# Fitting a nanobody to ribosomal protein eS24

How do we bind a surface where charged side chains sit right beside greasy ones? Covering a hydrophobic patch is usually favorable, but covering a charge costs it its water, and something has to pay for that. Our site on small ribosomal subunit protein eS24 poses this problem across a set of strands and the neighboring helices.

Here is the target: MDIDIIEEDENPMLHRTDVRFEVVHDEATPSRLSVRDSLAATLNKDAEEVVIHKLDTKFGMRKTVGYAKVYDNPEYARDVEQDHMLERNKIVADGEEEAEEA

Here is our starting nanobody: QLQLVESGGGLVQAGGSMRLSCAASRNIAYDEVGWHRQAPGKQRELVAKIAGRLLIYADSVKGRFTISRDNTKNTVYLQMNSLKVEDTAVYYCAAEEYDNFETYWGQGTQVTVSS

Backbone model:
């Protein structure tokens, strides 16, 4: 899949950038987490810094328009985002982490 | 569609206090909500914002202004204390829809601080 950035709007007081983007795909509509990982790679960010808010697939166009909030680190995302959005994007809630990767 | 209606503006002497209210036409509990202001000949600037657990204030108003929200009334408030002449501006209520980045603006309310 290819990610095209349509618009970036910096919000330095919230330590984030609001991003509108397009996903061009040859296959079925991509998953939220697949898009998150691709957008994070495109922006040179960690996956836990990218919160996908909405994905809109246009009929017959093989394109999905996306809306994401990209934070400077996951701590800022936890301060601003609702719990259900963090869960949907697999961002670990503060104080719930039990293990770290090696 | 979201409608925002500001009230509470007017004339006040320097050192005084004033409270602005912003009534929303729907529930805004998840939205990022805030106040901006625009003085004559200046660009609109953020004054205060509620985003999730954070309260954000412009440096020029910290310690003097307090933003709050009453979700049972779908209303956002700006308490302005120790007002200065440089606080004179049109004050706009804003709400950013949580899921889609659409920002809605009120019509604005004039605040005039006289010396």
């Amino acid at each position: 899949m290819d990610i095209d950035i349509i618009e970036e709007d910096e919000n330095p007081m919230l330590h984030r950038t609001d991003v509108r983007f397009e996903v061009v795909h040859d296959e079925a509509t991509p998953s939220r987490l697949s898009v998150r990982d691709s957008l994070a790679a495109t922006l040179n960010k960690d996956a836990e810094e990218v919160v996908i808010h909405k994905l809109d697939t246009k009929f017959g166009m093989r394109k999905t328009v996306g809306y994401a909030k990209v934070y400077d680190n996951p701590e800022y995302a936890r301060d601003v985002e609702q719990d259900h959005m963090l869960e949907r994007n697999k961002i670990v809630a503060d104080g719930e982490e039990e293990a770290e990767e090696a | 569609q979201l409608q925002l209606v500001e009230s509470g503006g007017g004339l006040v002497q320097a050192g005084g206090s004033m409270r602005l209210s912003c009534a929303a036409s729907r529930n805004i509990a998840y939205d990022e909500v805030g106040w901006h202001r625009q003085a004559p000949g200046k660009q609109r600037e953020l004054v205060a914002k509620i985003a999730g657990r954070l309260l954000i204030y412009a440096d020029s108003v910290k310690g003097r202004f307090t933003i709050s929200r009453d979700n049972t009334k779908n209303t956002v408030y700006l308490q302005m204390n120790s007002l200065k002449v440089e606080d004179t501006a049109v004050y706009y209520c804003a709400a950013e829809e949580y899921d889609n980045f659409e920002t809605y603006w009120g019509q604005g309310t004039q605040v005039t601080v006289s010396s």

The structures and the effects of every mutation are computed predictions, not measurements. Numbering runs sequentially along each chain, without an antibody scheme. Each candidate mutates the working design, meaning the best nanobody so far.

## E32→W/Y98→R

We begin with the binder's E32, in CDR1, which forms salt bridges with target R16 and K69. Its Y98, in CDR3, lies against target H53, Q82 and M85 and hydrogen bonds to H53, E81 and Q82. With tryptophan and arginine in their places, predicted affinity is far lower. No reliable pose emerges, and either loss could be responsible.

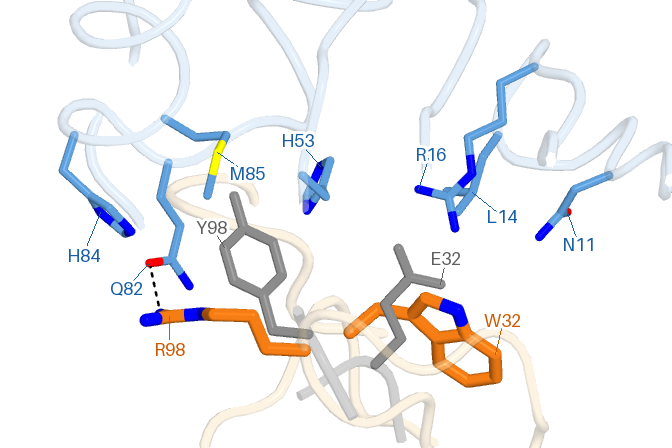
E32→W and Y98→R are shown near target R16, H53 and Q82, with old side chains gray, new ones orange and target residues blue. Dashes in these pictures mark polar contacts in a single prediction; only those that persist from model to model count as bonds in the text.

## E32→G/D99→G

Now glycine replaces both E32, the partner of target R16 and K69, and CDR3's D99, which only grazes target H53, K54 and M85. This is predicted to impair binding severely, and the placement becomes uncertain. The missing salt bridges are a likely cause, though glycine may also loosen the loops.

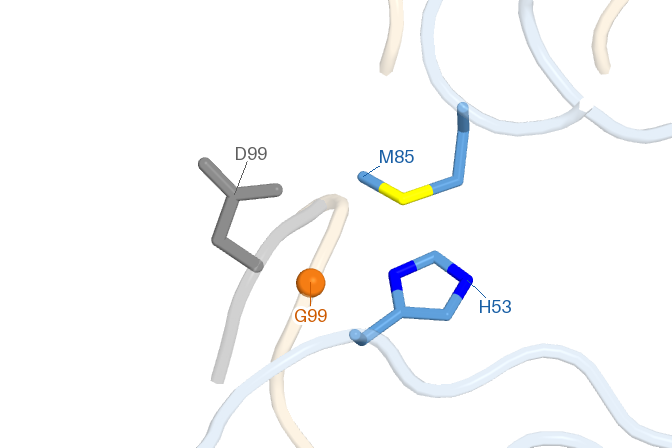
D99→G is shown with target H53 and M85.

## Y98→V/D99→I

Here branched hydrophobes replace Y98, with its network around target H53 and Q82, and the loosely engaged D99. The candidate is predicted to bind worse. V98 still touches target H53 and I99 meets target K54, but the tyrosine's hydrogen bonds vanish and binder Y30 leaves target H84. The new packing probably cannot repay those losses.

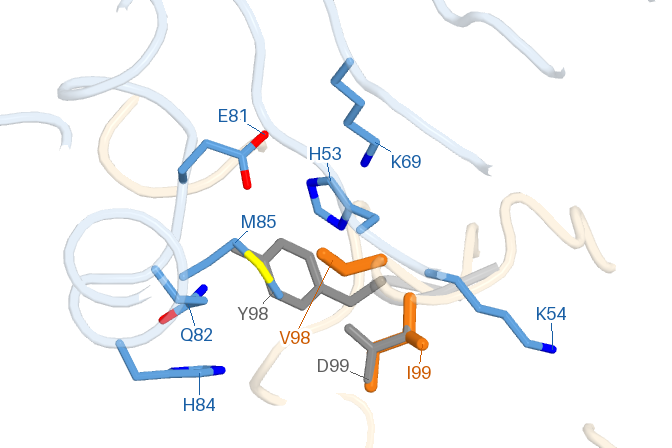
Y98→V and D99→I appear among target H53, K54, E81 and Q82.

## R53→G/L54→W

In CDR2, R53 makes a backbone hydrogen bond with target D79 and a salt bridge with target D83, while L54 rests on target D79 and V80. Substituting glycine and tryptophan lowers predicted affinity. Without a trustworthy pose, we can only suspect the lost charge, the added bulk or both.

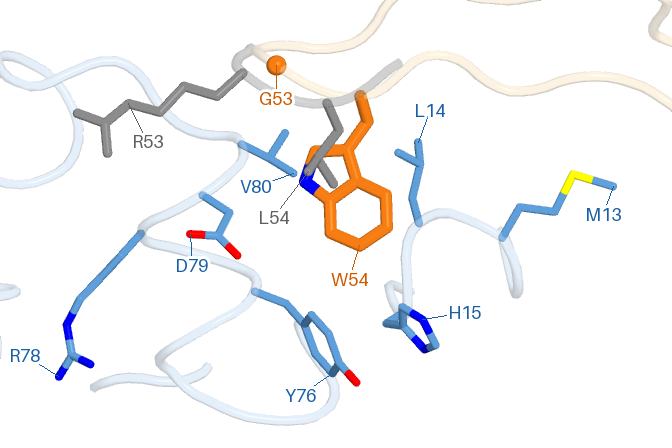
R53→G and L54→W appear near target L14, D79 and V80.

## G52→V/E96→D

G52, in CDR2, brushes target D79 and V80. E96, in CDR3, pairs with target R16 but sits near the like-charged target D18. With valine and aspartate, predicted affinity is lower. V52 meets target V80, the shorter D96 finds no steady partner, and several neighboring contacts rearrange. We cannot separate the mutations' effects.

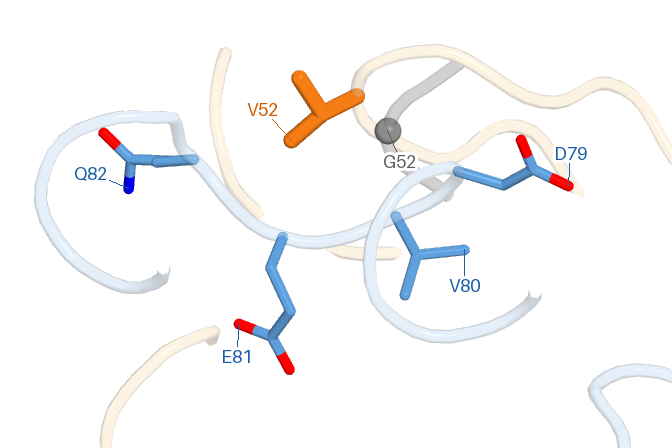
G52→V is shown beside target D79 and V80.

## G52→N

What about changing only G52, at the edge of target D79 and V80, to asparagine? That is predicted to impair binding. Yet N52 lies against target V80 and hydrogen bonds to target Q82 and the E81 backbone. These contacts don't explain the result; perhaps the loop needs glycine's backbone freedom.

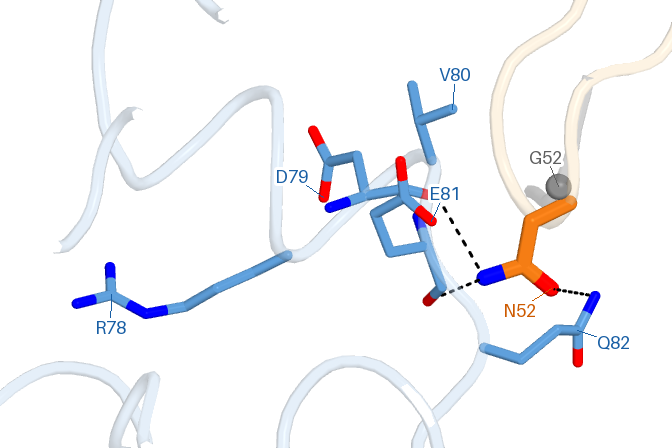
G52→N is shown with target V80, E81 and Q82.

## Y30→D

CDR1's Y30 leans on target Q82 and H84. When it becomes aspartate, predicted affinity hardly moves, so we keep the tyrosine. D30 retains only the contact with target Q82, suggesting that the ring contributes little.

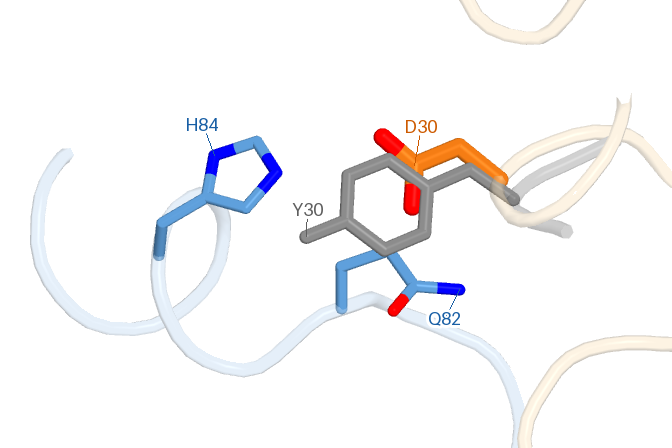
Y30→D appears beside target Q82 and H84.

## G52→Y

We return to G52 and its faint contact with target D79 and V80, and try tyrosine. The nanobody is predicted to bind worse, with no dependable pose. Valine, asparagine and tyrosine differ chemically, so the shared difficulty may be space or backbone shape.

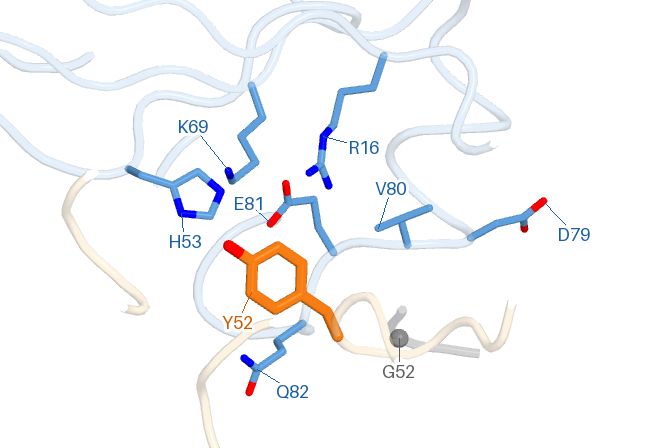
G52→Y is shown among target D79, V80, E81 and Q82.

## Y30→Q/N100→L

Glutamine replaces Y30, against target Q82 and H84, and leucine replaces CDR3's N100, which skims target K54 and Y67. Predicted binding is essentially unchanged, and the starting sequence remains our working design. Q30 hydrogen bonds to target Q82, while L100 scarcely reaches target K54. Position 30 again looks permissive.

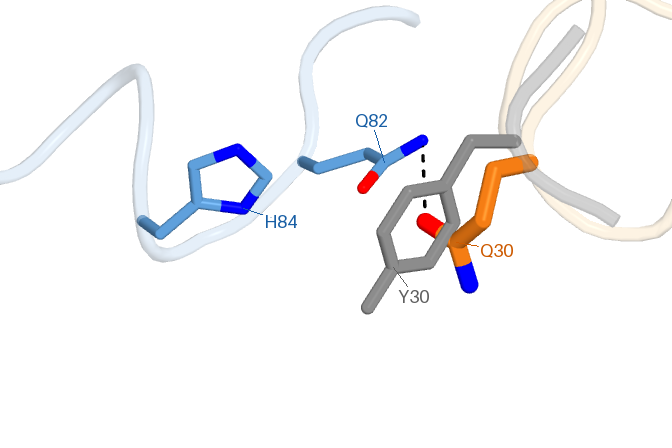
Y30→Q is shown with target Q82 and H84.

## L54→V

Next we shorten L54, which rests on target D79 and V80, to valine. Predicted affinity is higher, and this becomes the working design. V54 sits against target L14 and D79, and binder E96 gains a salt bridge to target K69. A smaller hydrophobe may let the whole interface settle more comfortably.

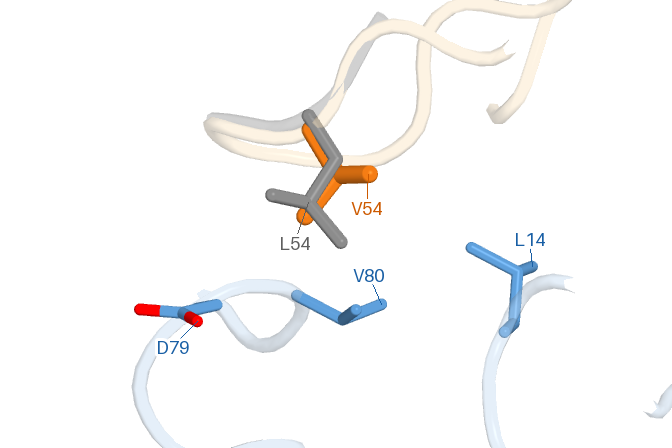
L54→V appears with target L14, D79 and V80.

## E32→L

Leucine now replaces E32, the acid bridging target R16 and K69. This single mutation is predicted to impair binding greatly, leaving no convincing pose. Leucine is roughly glutamate's size, so the lost charge is the likely reason.

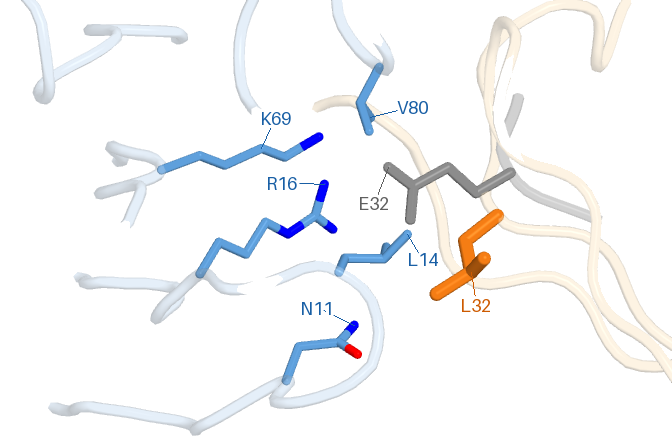
E32→L is shown near target L14, R16 and K69.

## K49→R/D99→Y

CDR2's K49 lies near another positive charge, target R16, while D99 hovers by target H53, K54 and M85. With arginine and tyrosine, the candidate is predicted to bind better, and both join V54 in the working design. R49 still faces the like charge, but Y99 hydrogen bonds to target H84 and covers target M85. Binder F101 also trades target V19 for target H53. The tyrosine looks useful, though this pair alone cannot establish that.

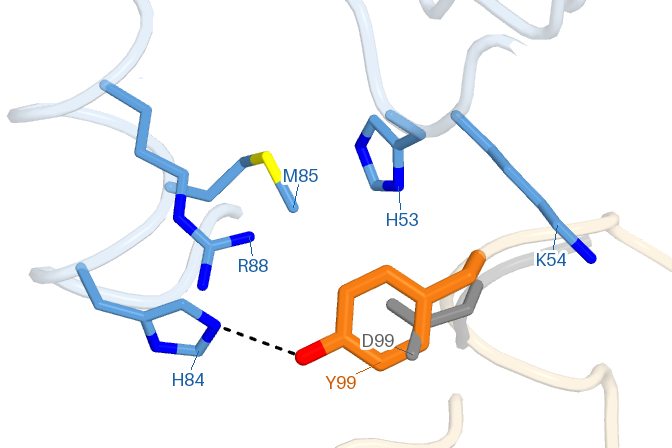
D99→Y appears among target H53, H84 and M85.

## Y99→W/N100→I

We put tryptophan at Y99, the partner of target H84 and M85, and isoleucine at N100, just within reach of target K54 and Y67. Predicted affinity is much lower. W99 keeps target M85 but loses the hydrogen bond, while I100 presses against target K54 and Y67. The larger ring may fit poorly, or the branched isoleucine may strain the loop.

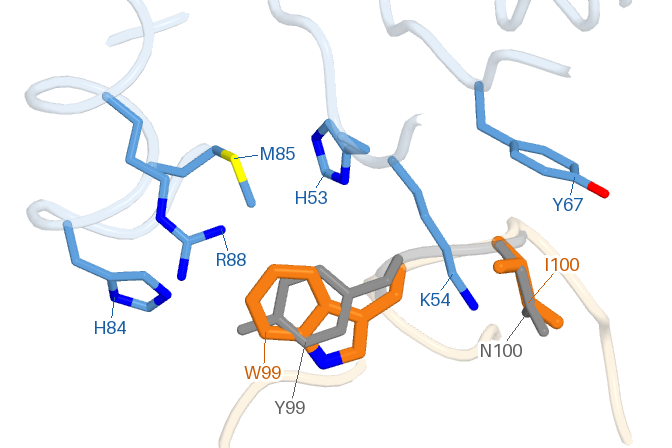
Y99→W and N100→I are shown with target K54, Y67, H84 and M85.

## E32→Y

Suppose E32, paired with target R16 and K69, becomes tyrosine. The result is predicted to bind far worse, and its position on the target is unresolved. Every replacement tried here removes the carboxylate, and apparently neither a ring nor a hydroxyl substitutes for it.

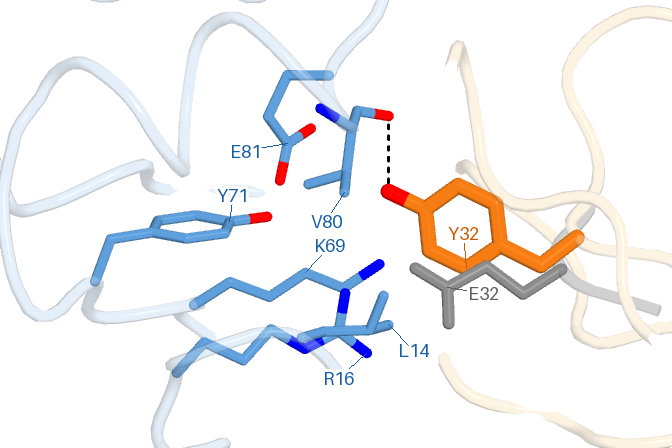
E32→Y appears near target R16, K69 and Y71.

## E96→K

E96 now bridges target R16 and K69, with target D18 close by. We reverse its charge with lysine, and predicted affinity stays about level, so glutamate remains. K96 pairs with target D18 while sitting near target R16. In this mixed patch, either charge seems to meet both attraction and repulsion.

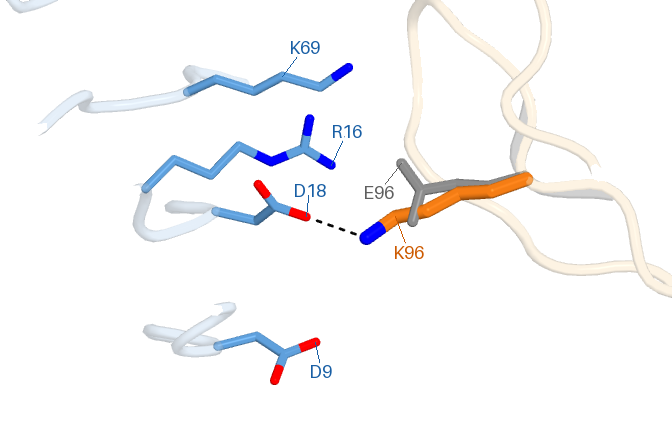
E96→K is shown among target R16, D18 and K69.

## Y99→D

Here Y99, which engages target H84 and M85, reverts to aspartate while binder R49 stays. The reversion is predicted to impair binding. D99 once more only grazes target H53, K54 and M85. This isolates the tyrosine's benefit, which plausibly comes from reaching the helix.

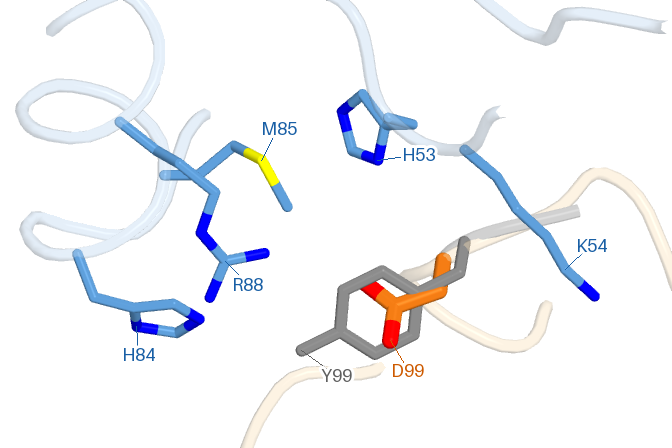
Y99→D appears with target H53, K54, H84 and M85.

## R49→L/N100→F

Leucine replaces R49, near target R16, and phenylalanine replaces N100, on the fringe of target K54 and Y67. The candidate is predicted to bind about equally well, and we carry neither forward. L49 contacts target L14, which binder V54 gives up, and F100 lies against target K54 and Y67. Gains and losses may cancel.

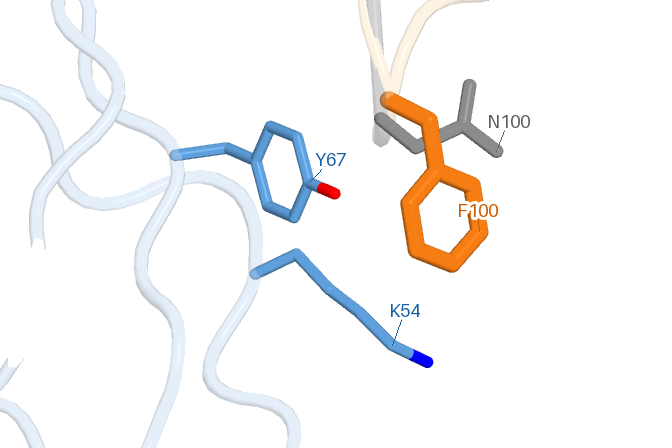
N100→F is shown beside target K54 and Y67.

## I56→R

CDR2's I56 nestles against target M13 and L14. With arginine there, predicted affinity is far lower. R56 touches target M13 and hydrogen bonds to its backbone but loses target L14, while binder V54 picks up target V80. A charged side chain probably suits this greasy patch poorly.

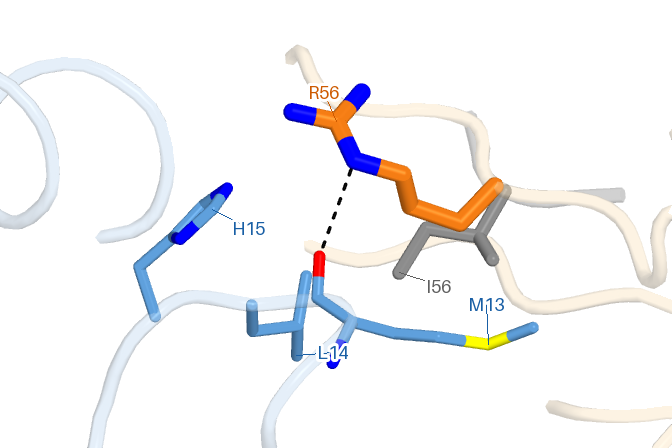
I56→R appears with target M13, L14 and H15.

## L54→V/K49→R/D99→Y together

Our best design carries these mutations: QLQLVESGGGLVQAGGSMRLSCAASRNIAYDEVGWHRQAPGKQRELVARIAGRVLIYADSVKGRFTISRDNTKNTVYLQMNSLKVEDTAVYYCAAEEYYNFETYWGQGTQVTVSS

Its predicted affinity is far higher than the starting nanobody's, although confidence in the modelled interface is only moderate.

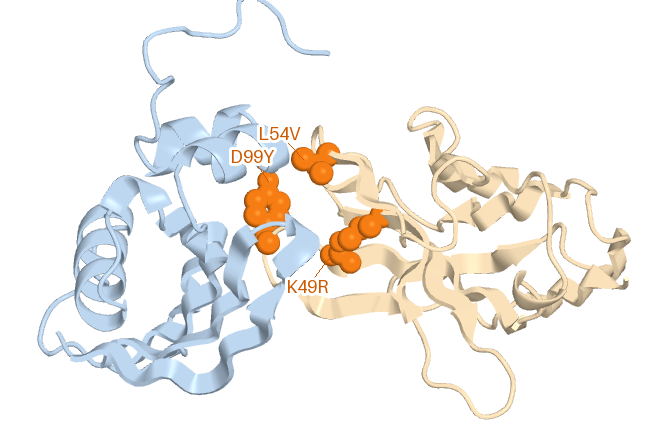
The final complex shows the target in pale blue and the binder in pale orange, with mutated side chains as orange spheres.

So what does this target want? The predictions favor glutamate at binder position 32, facing target R16 and K69, and a hydrophobe such as isoleucine at 56, over target M13 and L14. They prefer compact valine at binder position 54, glycine at 52, and tyrosine at 99, reaching target H84 and M85.

The binder's Y98 and R53 also look worth keeping, though each was changed only alongside another residue. Its F101 lies across the target's strands but remains untested. Binder positions 30, 49 and 96 seem more forgiving, and the evidence at 100 is mixed.

The predictions advise against removing the binder's acid at 32, enlarging 52 or putting arginine at 56, even where a replacement brings new contacts.